# Substitutions in a minibinder against bacterial acylphosphatase

The target was a bacterial acylphosphatase, a small enzyme that hydrolyzes acyl phosphates.

Target sequence: MTILFSGTVQGVGFRWTAESLARRFPVTGYVRNLEDGRVEVVAEGDEPVLVEFLSAIRHSGMKNYIRGVETCWSEAQSCFKGFRISYEKK

Starting binder, 91 residues: SLEEEFLEAIESEDPEAFKKAFKKAREESEKELSRILRRLKEEAKKGKLGEAGNYLYNKLKEEDFEEFSREEMLEILEDFYFYLKNLAANR

Predicted structure:
Amino acid sequence: MTILFSGTVQGVGFRWTAESLARRFPVTGYVRNLEDGRVEVVAEGDEPVLVEFLSAIRHSGMKNYIRGVETCWSEAQSCFKGFRISYEKK
Amino acid sequence: SLEEEFLEAIESEDPEAFKKAFKKAREESEKELSRILRRLKEEAKKGKLGEAGNYLYNKLKEEDFEEFSREEMLEILEDFYFYLKNLAANR
Repeated sequence: MTILFSGTVQGVGFRWTAESLARRFPVTGYVRNLEDGRVEVVAEGDEPVLVEFLSAIRHSGMKNYIRGVETCWSEAQSCFKGFRISYEKK
Repeated sequence: SLEEEFLEAIESEDPEAFKKAFKKAREESEKELSRILRRLKEEAKKGKLGEAGNYLYNKLKEEDFEEFSREEMLEILEDFYFYLKNLAANR
């Protein structure tokens, strides 16, 4: 599952919030800032769990910063060991 | 010095002091930011910066921040600021 959050989502603690919430769910993946101003969350886990994780983010202290949410479902590749903030940009 | 401002803010768990240091860090070069992060990691490893310091050390030991750009290093400090802010709010 790849989620793209748009809005005033950078510089407001979004990445920390996502990582903190992820500890409550059996999900793996990462959150990162994109150069276009969006925040990307890539998460792997059971579909019901991922839906709950997305809902937790949207109803968090970040909800008023989020103006748009785009989701893309994909097959899990099992390439993550946990959920972390990623600082890699290209 | 700016790294001492960061160290004092972390030791006292003072998010406002950390924010002030972070604003100054936004004006620093890549070399200076790398130097600051290295110092923070070294002091945090010694265990003298408390719970907040242990959290920071665990984050920094996982990252090869010496390879990061200036912006990426600033993002590390920003995320830690929000950690501190939450920690202080939950006292």

The site on the target comprised a Gly11-Val12-Gly13 loop, a helix bearing Arg15, Trp16, Glu19 and Arg23, the strand residues Asn33, Arg84 and Ile85, and the tail from Tyr87 onward. The binder faced it with its fourth and fifth helices and the loop between them. All structures and binding outcomes here were computed, not measured.

Each variant was built on, and compared with, the best design so far, called the incumbent.

## Variant 1: asparagine 58 to arginine

Think of asparagine 58 to arginine as neutral for predicted binding. Neither side chain made a steady target contact from this spot on the binder's fourth helix, so the added charge had no evident partner. The starting design remained the incumbent.

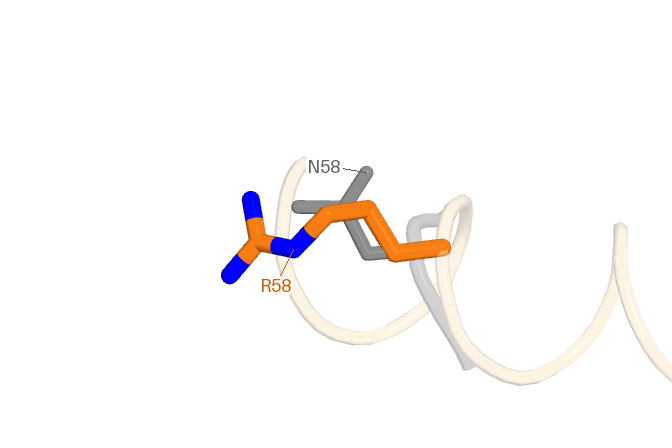
Binder asparagine 58 to arginine, with the old side chain gray and the new one orange; target residues, blue in other close-ups, were too distant to draw. Dashes in these pictures mark polar contacts in a single prediction; the text follows the consensus of the predictions, so the two can differ.

## Variant 2: glutamate 75 to tyrosine

The predicted effect of glutamate 75 to tyrosine was a large loss of binding. On the fifth helix, Glu75 had rested against target Arg15 and Tyr87 and formed salt bridges with target Arg15 and Lys89. The variant could not be placed reliably, but losing a negative charge between two basic residues was a plausible cause.

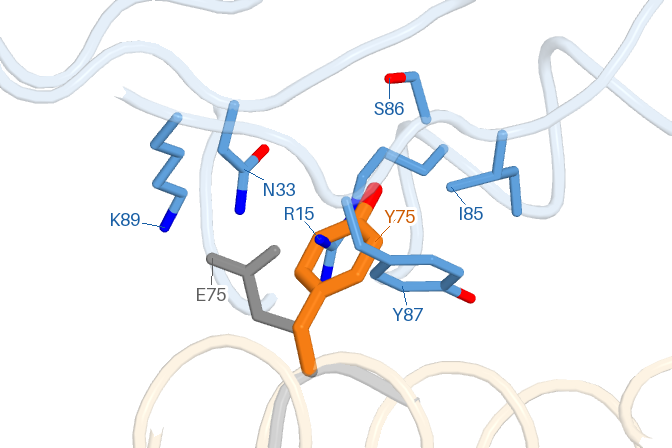
Binder glutamate 75 to tyrosine, overlaid on the earlier pose, with target Arg15, Tyr87 and Lys89 among its neighbors.

## Variant 3: tyrosine 83 to glutamate

Tyrosine 83 to glutamate left the binder's predicted potency about the same. This fifth-helix position traded ring packing against target Trp16 for a hydrogen bond to it, perhaps an even exchange. The substitution was not kept.

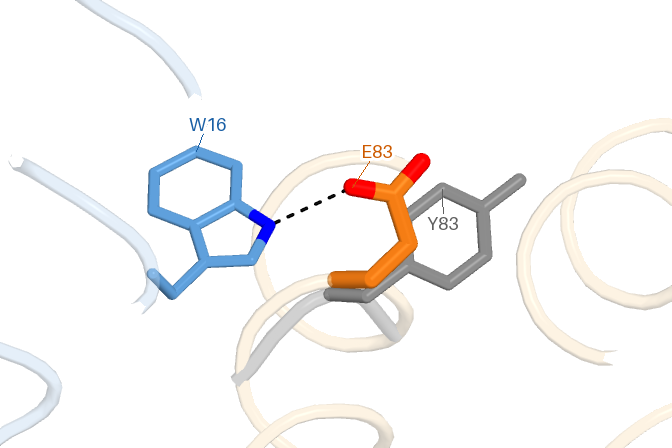
Binder tyrosine 83 to glutamate beside target Trp16.

## Variant 4: asparagine 58 to arginine, phenylalanine 68 to leucine, glutamate 71 to lysine

The variant with these three substitutions was predicted to engage the target more strongly, and it became the incumbent. Binder Arg58 still had no steady partner, Leu68 in the loop gave up phenylalanine's packing against target Tyr87, and Lys71 on the fifth helix put a positive charge near target Lys89. These contacts did not explain the gain. All three substitutions were carried forward, with none individually credited.

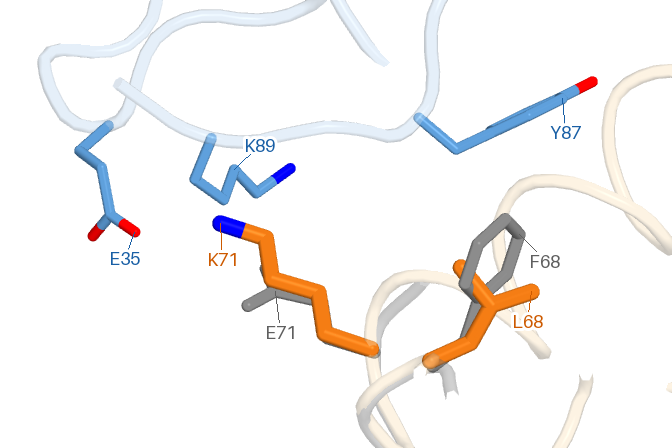
Binder glutamate 71 to lysine and phenylalanine 68 to leucine, with target Glu35, Tyr87 and Lys89.

## Variant 5: tyrosine 55 to tryptophan

In the modelled complex, the tyrosine 55 to tryptophan variant bound less favorably. The incumbent's Tyr55, on the fourth helix, hydrogen-bonded to target Glu19, whereas tryptophan only grazed target Trp16 and Glu19. New packing of binder Glu63 against target Tyr87, and binder Leu68 against target Lys89, apparently did not compensate.

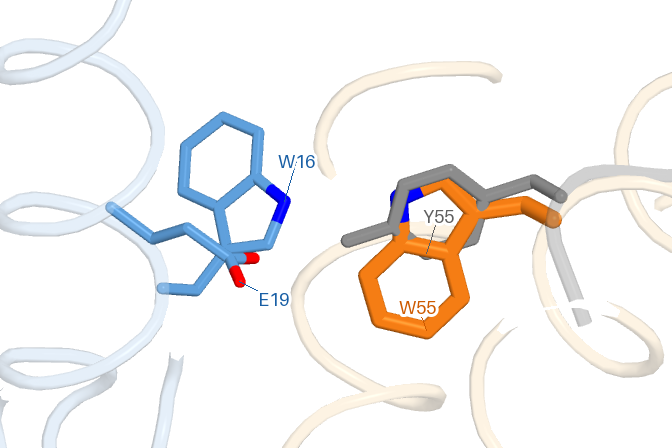
Binder tyrosine 55 to tryptophan near target Trp16 and Glu19.

## Variant 6: glutamate 75 to aspartate

With glutamate 75 to aspartate, predicted binding went down. Aspartate kept both the salt bridge to target Arg15 and the packing against target Arg15 and Tyr87, so the contacts offered no explanation. Being one methylene shorter, it may have reached the same partners with poorer geometry.

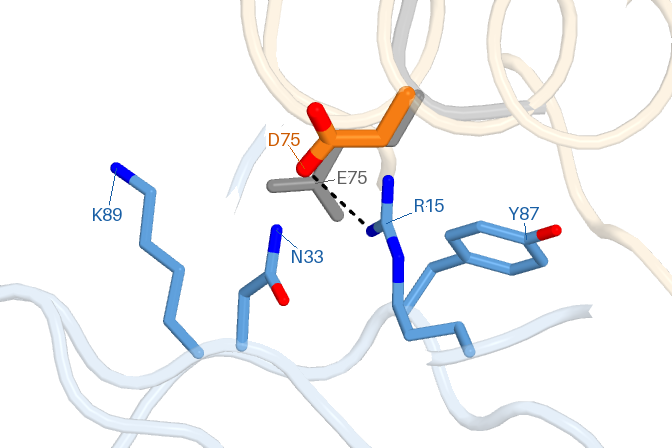
Binder glutamate 75 to aspartate among target Arg15, Asn33, Tyr87 and Lys89.

## Variant 7: glutamate 63 to valine

Glutamate 63 to valine amounted to a downgrade in predicted binding. From the binder's loop, Glu63 had formed a salt bridge with target Arg84. Short, uncharged valine made no lasting contact, suggesting that the charge pair helped secure this edge of the interface.

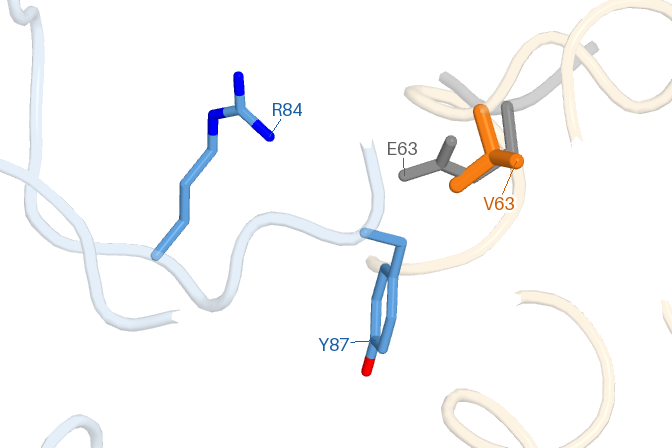
Binder glutamate 63 to valine with target Arg84 and Tyr87.

## Variant 8: tyrosine 83 to glutamate

On this incumbent, the computed effect of tyrosine 83 to glutamate was reduced binding. Packing against target Trp16 again gave way to a hydrogen bond, but this time binder Phe82 also lost contact with target Gly11. That may be why a substitution that was neutral in the starting design carried a cost here.

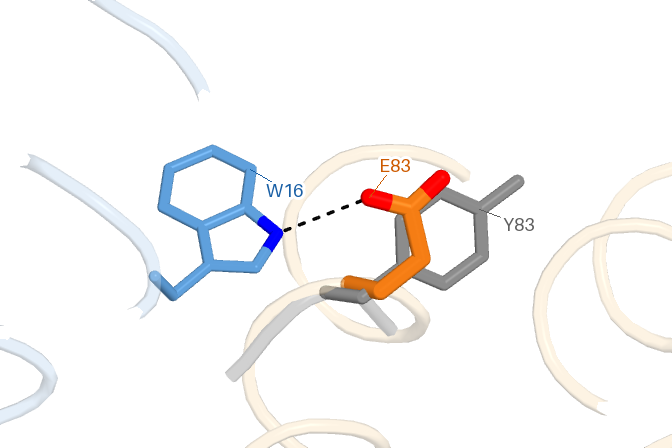
Binder tyrosine 83 to glutamate next to target Trp16.

## Variant 9: tyrosine 55 to isoleucine

Tyrosine 55 to isoleucine was predicted to render the binder far less potent. Isoleucine lacked the reach and hydroxyl to hydrogen-bond with target Glu19, a likely part of the loss. Elsewhere, target Lys90 gained a salt bridge with binder Glu30 and a backbone hydrogen bond with binder Glu67, while binder Glu72 came near the like-charged target Glu88.

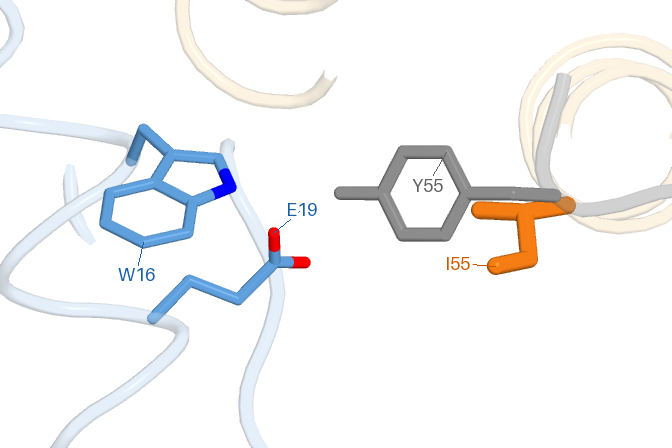
Binder tyrosine 55 to isoleucine near target Trp16 and Glu19.

## Variant 10: tyrosine 55 to glutamate, lysine 59 to methionine, isoleucine 76 to alanine

This triple variant was predicted to engage the target less strongly than the incumbent. Binder Glu55 paired with target Arg23, but target Glu19 lost both its hydrogen bond from Tyr55 and its salt bridge from Lys59 on the binder's fourth helix. Binder Met59 only brushed target Tyr87, and Ala76 still packed against that ring, although binder Asp79 no longer did.

Binder Arg58 also approached the positive target Arg23, while binder Glu67 gained bonds to target Lys89 and Lys90. Abandoning target Glu19 was a plausible cost, though the substitutions could not be separated.

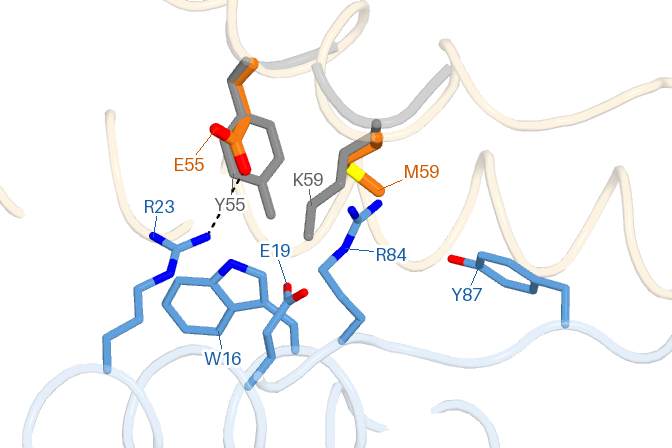
Binder tyrosine 55 to glutamate and lysine 59 to methionine, with target Trp16, Glu19, Arg23, Arg84 and Tyr87.

## Variant 11: lysine 71 to histidine, glutamate 72 to tyrosine, glutamate 75 to aspartate

Modelled with these three fifth-helix substitutions, the binder bound far less favorably. His71 removed the like-charge pairing with target Lys89, Tyr72 lay against target Tyr87 and Glu88 instead of Tyr87 and Lys89, and Asp75 kept glutamate's contacts. Aspartate had already hurt alone, but the contacts did not explain the larger drop.

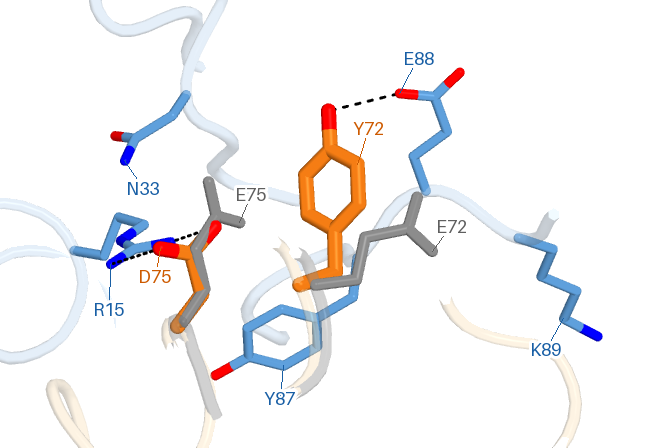
Binder glutamate 75 to aspartate and glutamate 72 to tyrosine, with target Arg15, Asn33, Tyr87, Glu88 and Lys89.

## Variant 12: tyrosine 55 to asparagine, glutamate 72 to tryptophan, asparagine 86 to glutamate

With these substitutions together, predicted binding fell sharply. Binder Asn55 lost the hydrogen bond to target Glu19, and Trp72 packed against target Tyr87 and Glu88, leaving Lys89. Near the end of the fifth helix, Glu86 scarcely touched target Trp16, where asparagine had packed. Any of the three could have contributed.

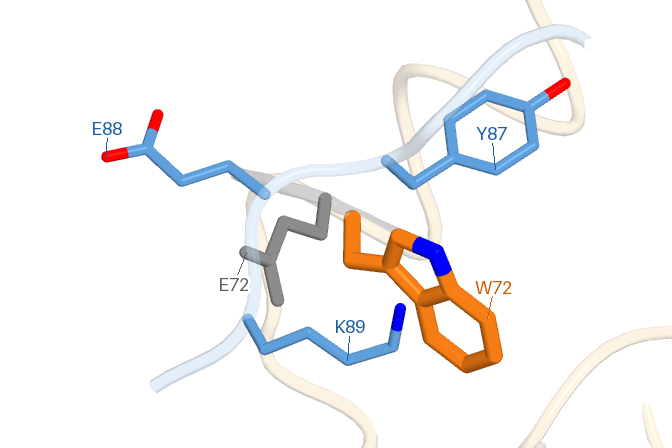
Binder glutamate 72 to tryptophan beside target Tyr87, Glu88 and Lys89.

## Variant 13: tyrosine 55 to glutamine

Think of tyrosine 55 to glutamine as a downgrade to predicted binding. Although glutamine can donate hydrogen bonds, it made no steady contact with target Glu19. Tyrosine's rigid ring probably positioned its donor in a way the shorter, flexible amide could not.

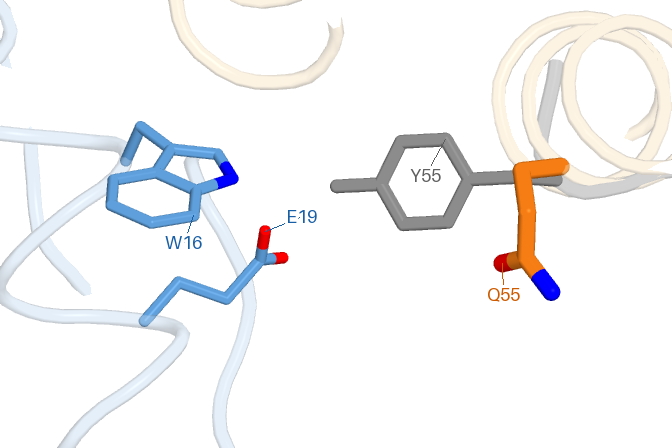
Binder tyrosine 55 to glutamine near target Trp16 and Glu19.

## Variant 14: glutamate 63 to aspartate, lysine 71 to asparagine, phenylalanine 82 to isoleucine

The predicted effect of this trio was greatly reduced binding. No dependable pose emerged, so only the old contacts offered clues. Binder Glu63 had paired with target Arg84, Lys71 had sat near target Lys89, and Phe82 on the fifth helix had covered target Gly11, Val12, Gly13 and Trp16. Glycines expose backbone that a flat ring can lie against, and branched isoleucine may have fitted it poorly.

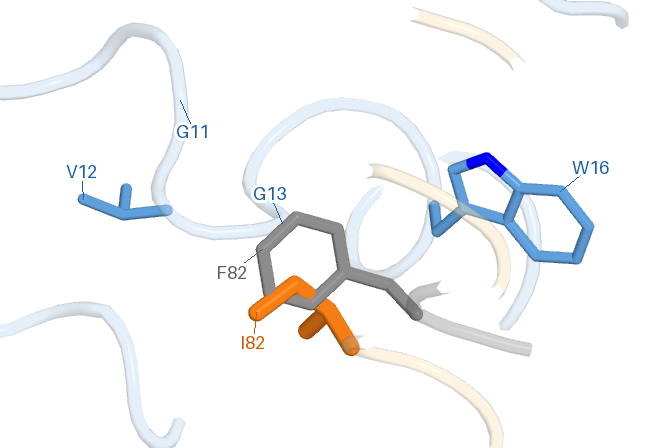
Binder phenylalanine 82 to isoleucine with target Gly11, Val12, Gly13 and Trp16.

## Variant 15: isoleucine 76 to leucine, phenylalanine 82 to isoleucine, tyrosine 83 to phenylalanine

These three substitutions rendered the binder far less potent in the prediction, and its placement was uncertain. Binder Ile76 had packed against target Tyr87, Phe82 against the target's glycine loop, and Tyr83 against target Trp16. Staying hydrophobic was evidently insufficient. Isoleucine at 82, shared with the previous variant, was a suspect but was never tested alone.

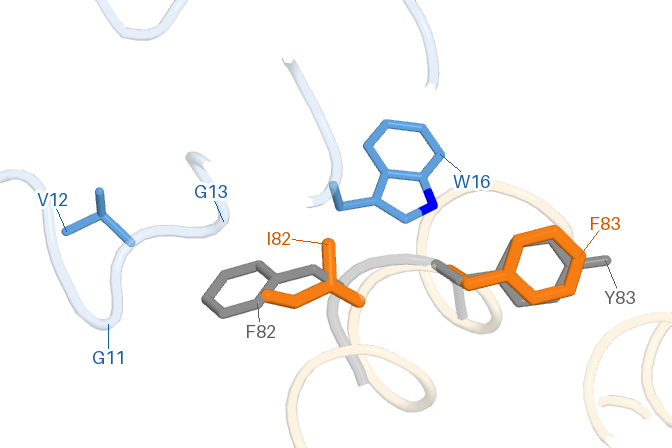
Binder phenylalanine 82 to isoleucine and tyrosine 83 to phenylalanine, with target Gly11, Val12, Gly13 and Trp16.

## Variant 16: glutamate 72 to glycine

The glutamate 72 to glycine variant was predicted to engage the target far more strongly, and it became the incumbent. Glutamate had packed against target Tyr87 and Lys89, whereas glycine only skimmed target Tyr87 and Glu88.

The new contacts lay elsewhere: binder Glu30, on the third helix, formed a salt bridge with target Lys90, binder Glu66 made a backbone hydrogen bond to that lysine, and binder Glu63 packed against target Tyr87. Removing the side chain may have let the target's tail settle closer without meeting a negative charge near its Glu88.

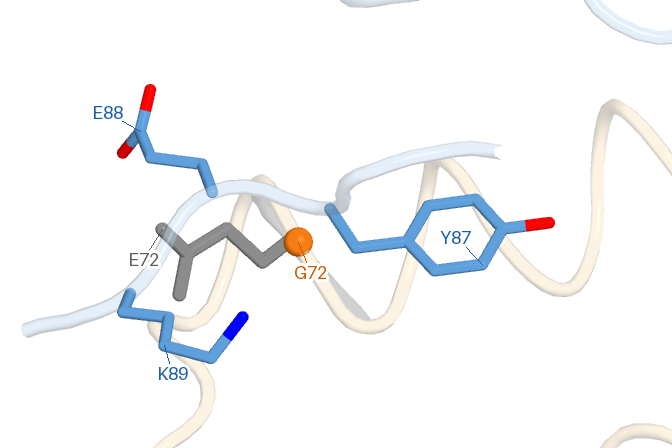
Binder glutamate 72 to glycine beside target Tyr87, Glu88 and Lys89.

## Variant 17: phenylalanine 18 to tyrosine, glutamate 51 to lysine, tyrosine 55 to tryptophan

In the modelled complex, this triple variant bound less favorably than the incumbent. Binder positions 18 and 51, on the second and fourth helices, had no steady target contact before or after. Binder Tyr55 by now only grazed target Trp16 and Glu19, and tryptophan grazed those plus Arg23. Binder Ser69 lost its packing against target Lys90, a possible cost, although binder Glu75 also lost its unfavorable closeness to target Glu88.

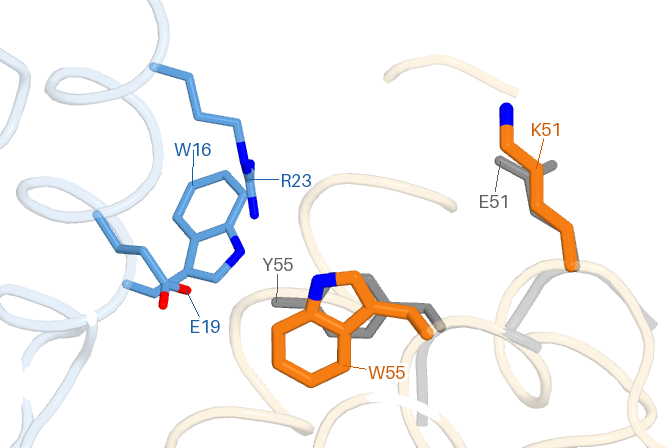
Binder tyrosine 55 to tryptophan and glutamate 51 to lysine, with target Trp16, Glu19 and Arg23.

## The final design and what the target wanted

Variant 16 was the best overall, with predicted binding far better than the start. It carried asparagine 58 to arginine, phenylalanine 68 to leucine, glutamate 71 to lysine and glutamate 72 to glycine.

Final sequence: SLEEEFLEAIESEDPEAFKKAFKKAREESEKELSRILRRLKEEAKKGKLGEAGNYLYRKLKEEDFEELSRKGMLEILEDFYFYLKNLAANR

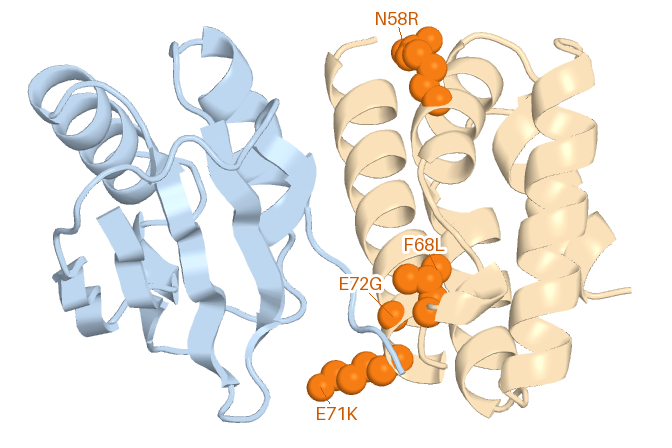
The final complex, with the target pale blue, the binder pale orange and the side chains changed from the start as orange spheres.

The predictions favored binder acids at Glu75, Glu78 and Asp79 around target Arg15, with further salt bridges from binder Glu63, Lys59 and Glu30 to target Arg84, Glu19 and Lys90, respectively. Packing came from binder Phe82 on the target's glycine loop, binder Tyr83 and Asn86 on target Trp16, and binder Ile76 and nearby acids on target Tyr87. The predictions also favored glycine at binder position 72, with binder Glu67 and Ser69 pairing backbone to backbone with the target's tail.

They argued against shortening or neutralizing binder Glu75, removing the charge at 63, or putting an acid at 83. Combinations with isoleucine at 82 or a bulky aromatic at 72 fared badly, and every variant that replaced binder Tyr55 lost predicted binding, even when its contact was slight.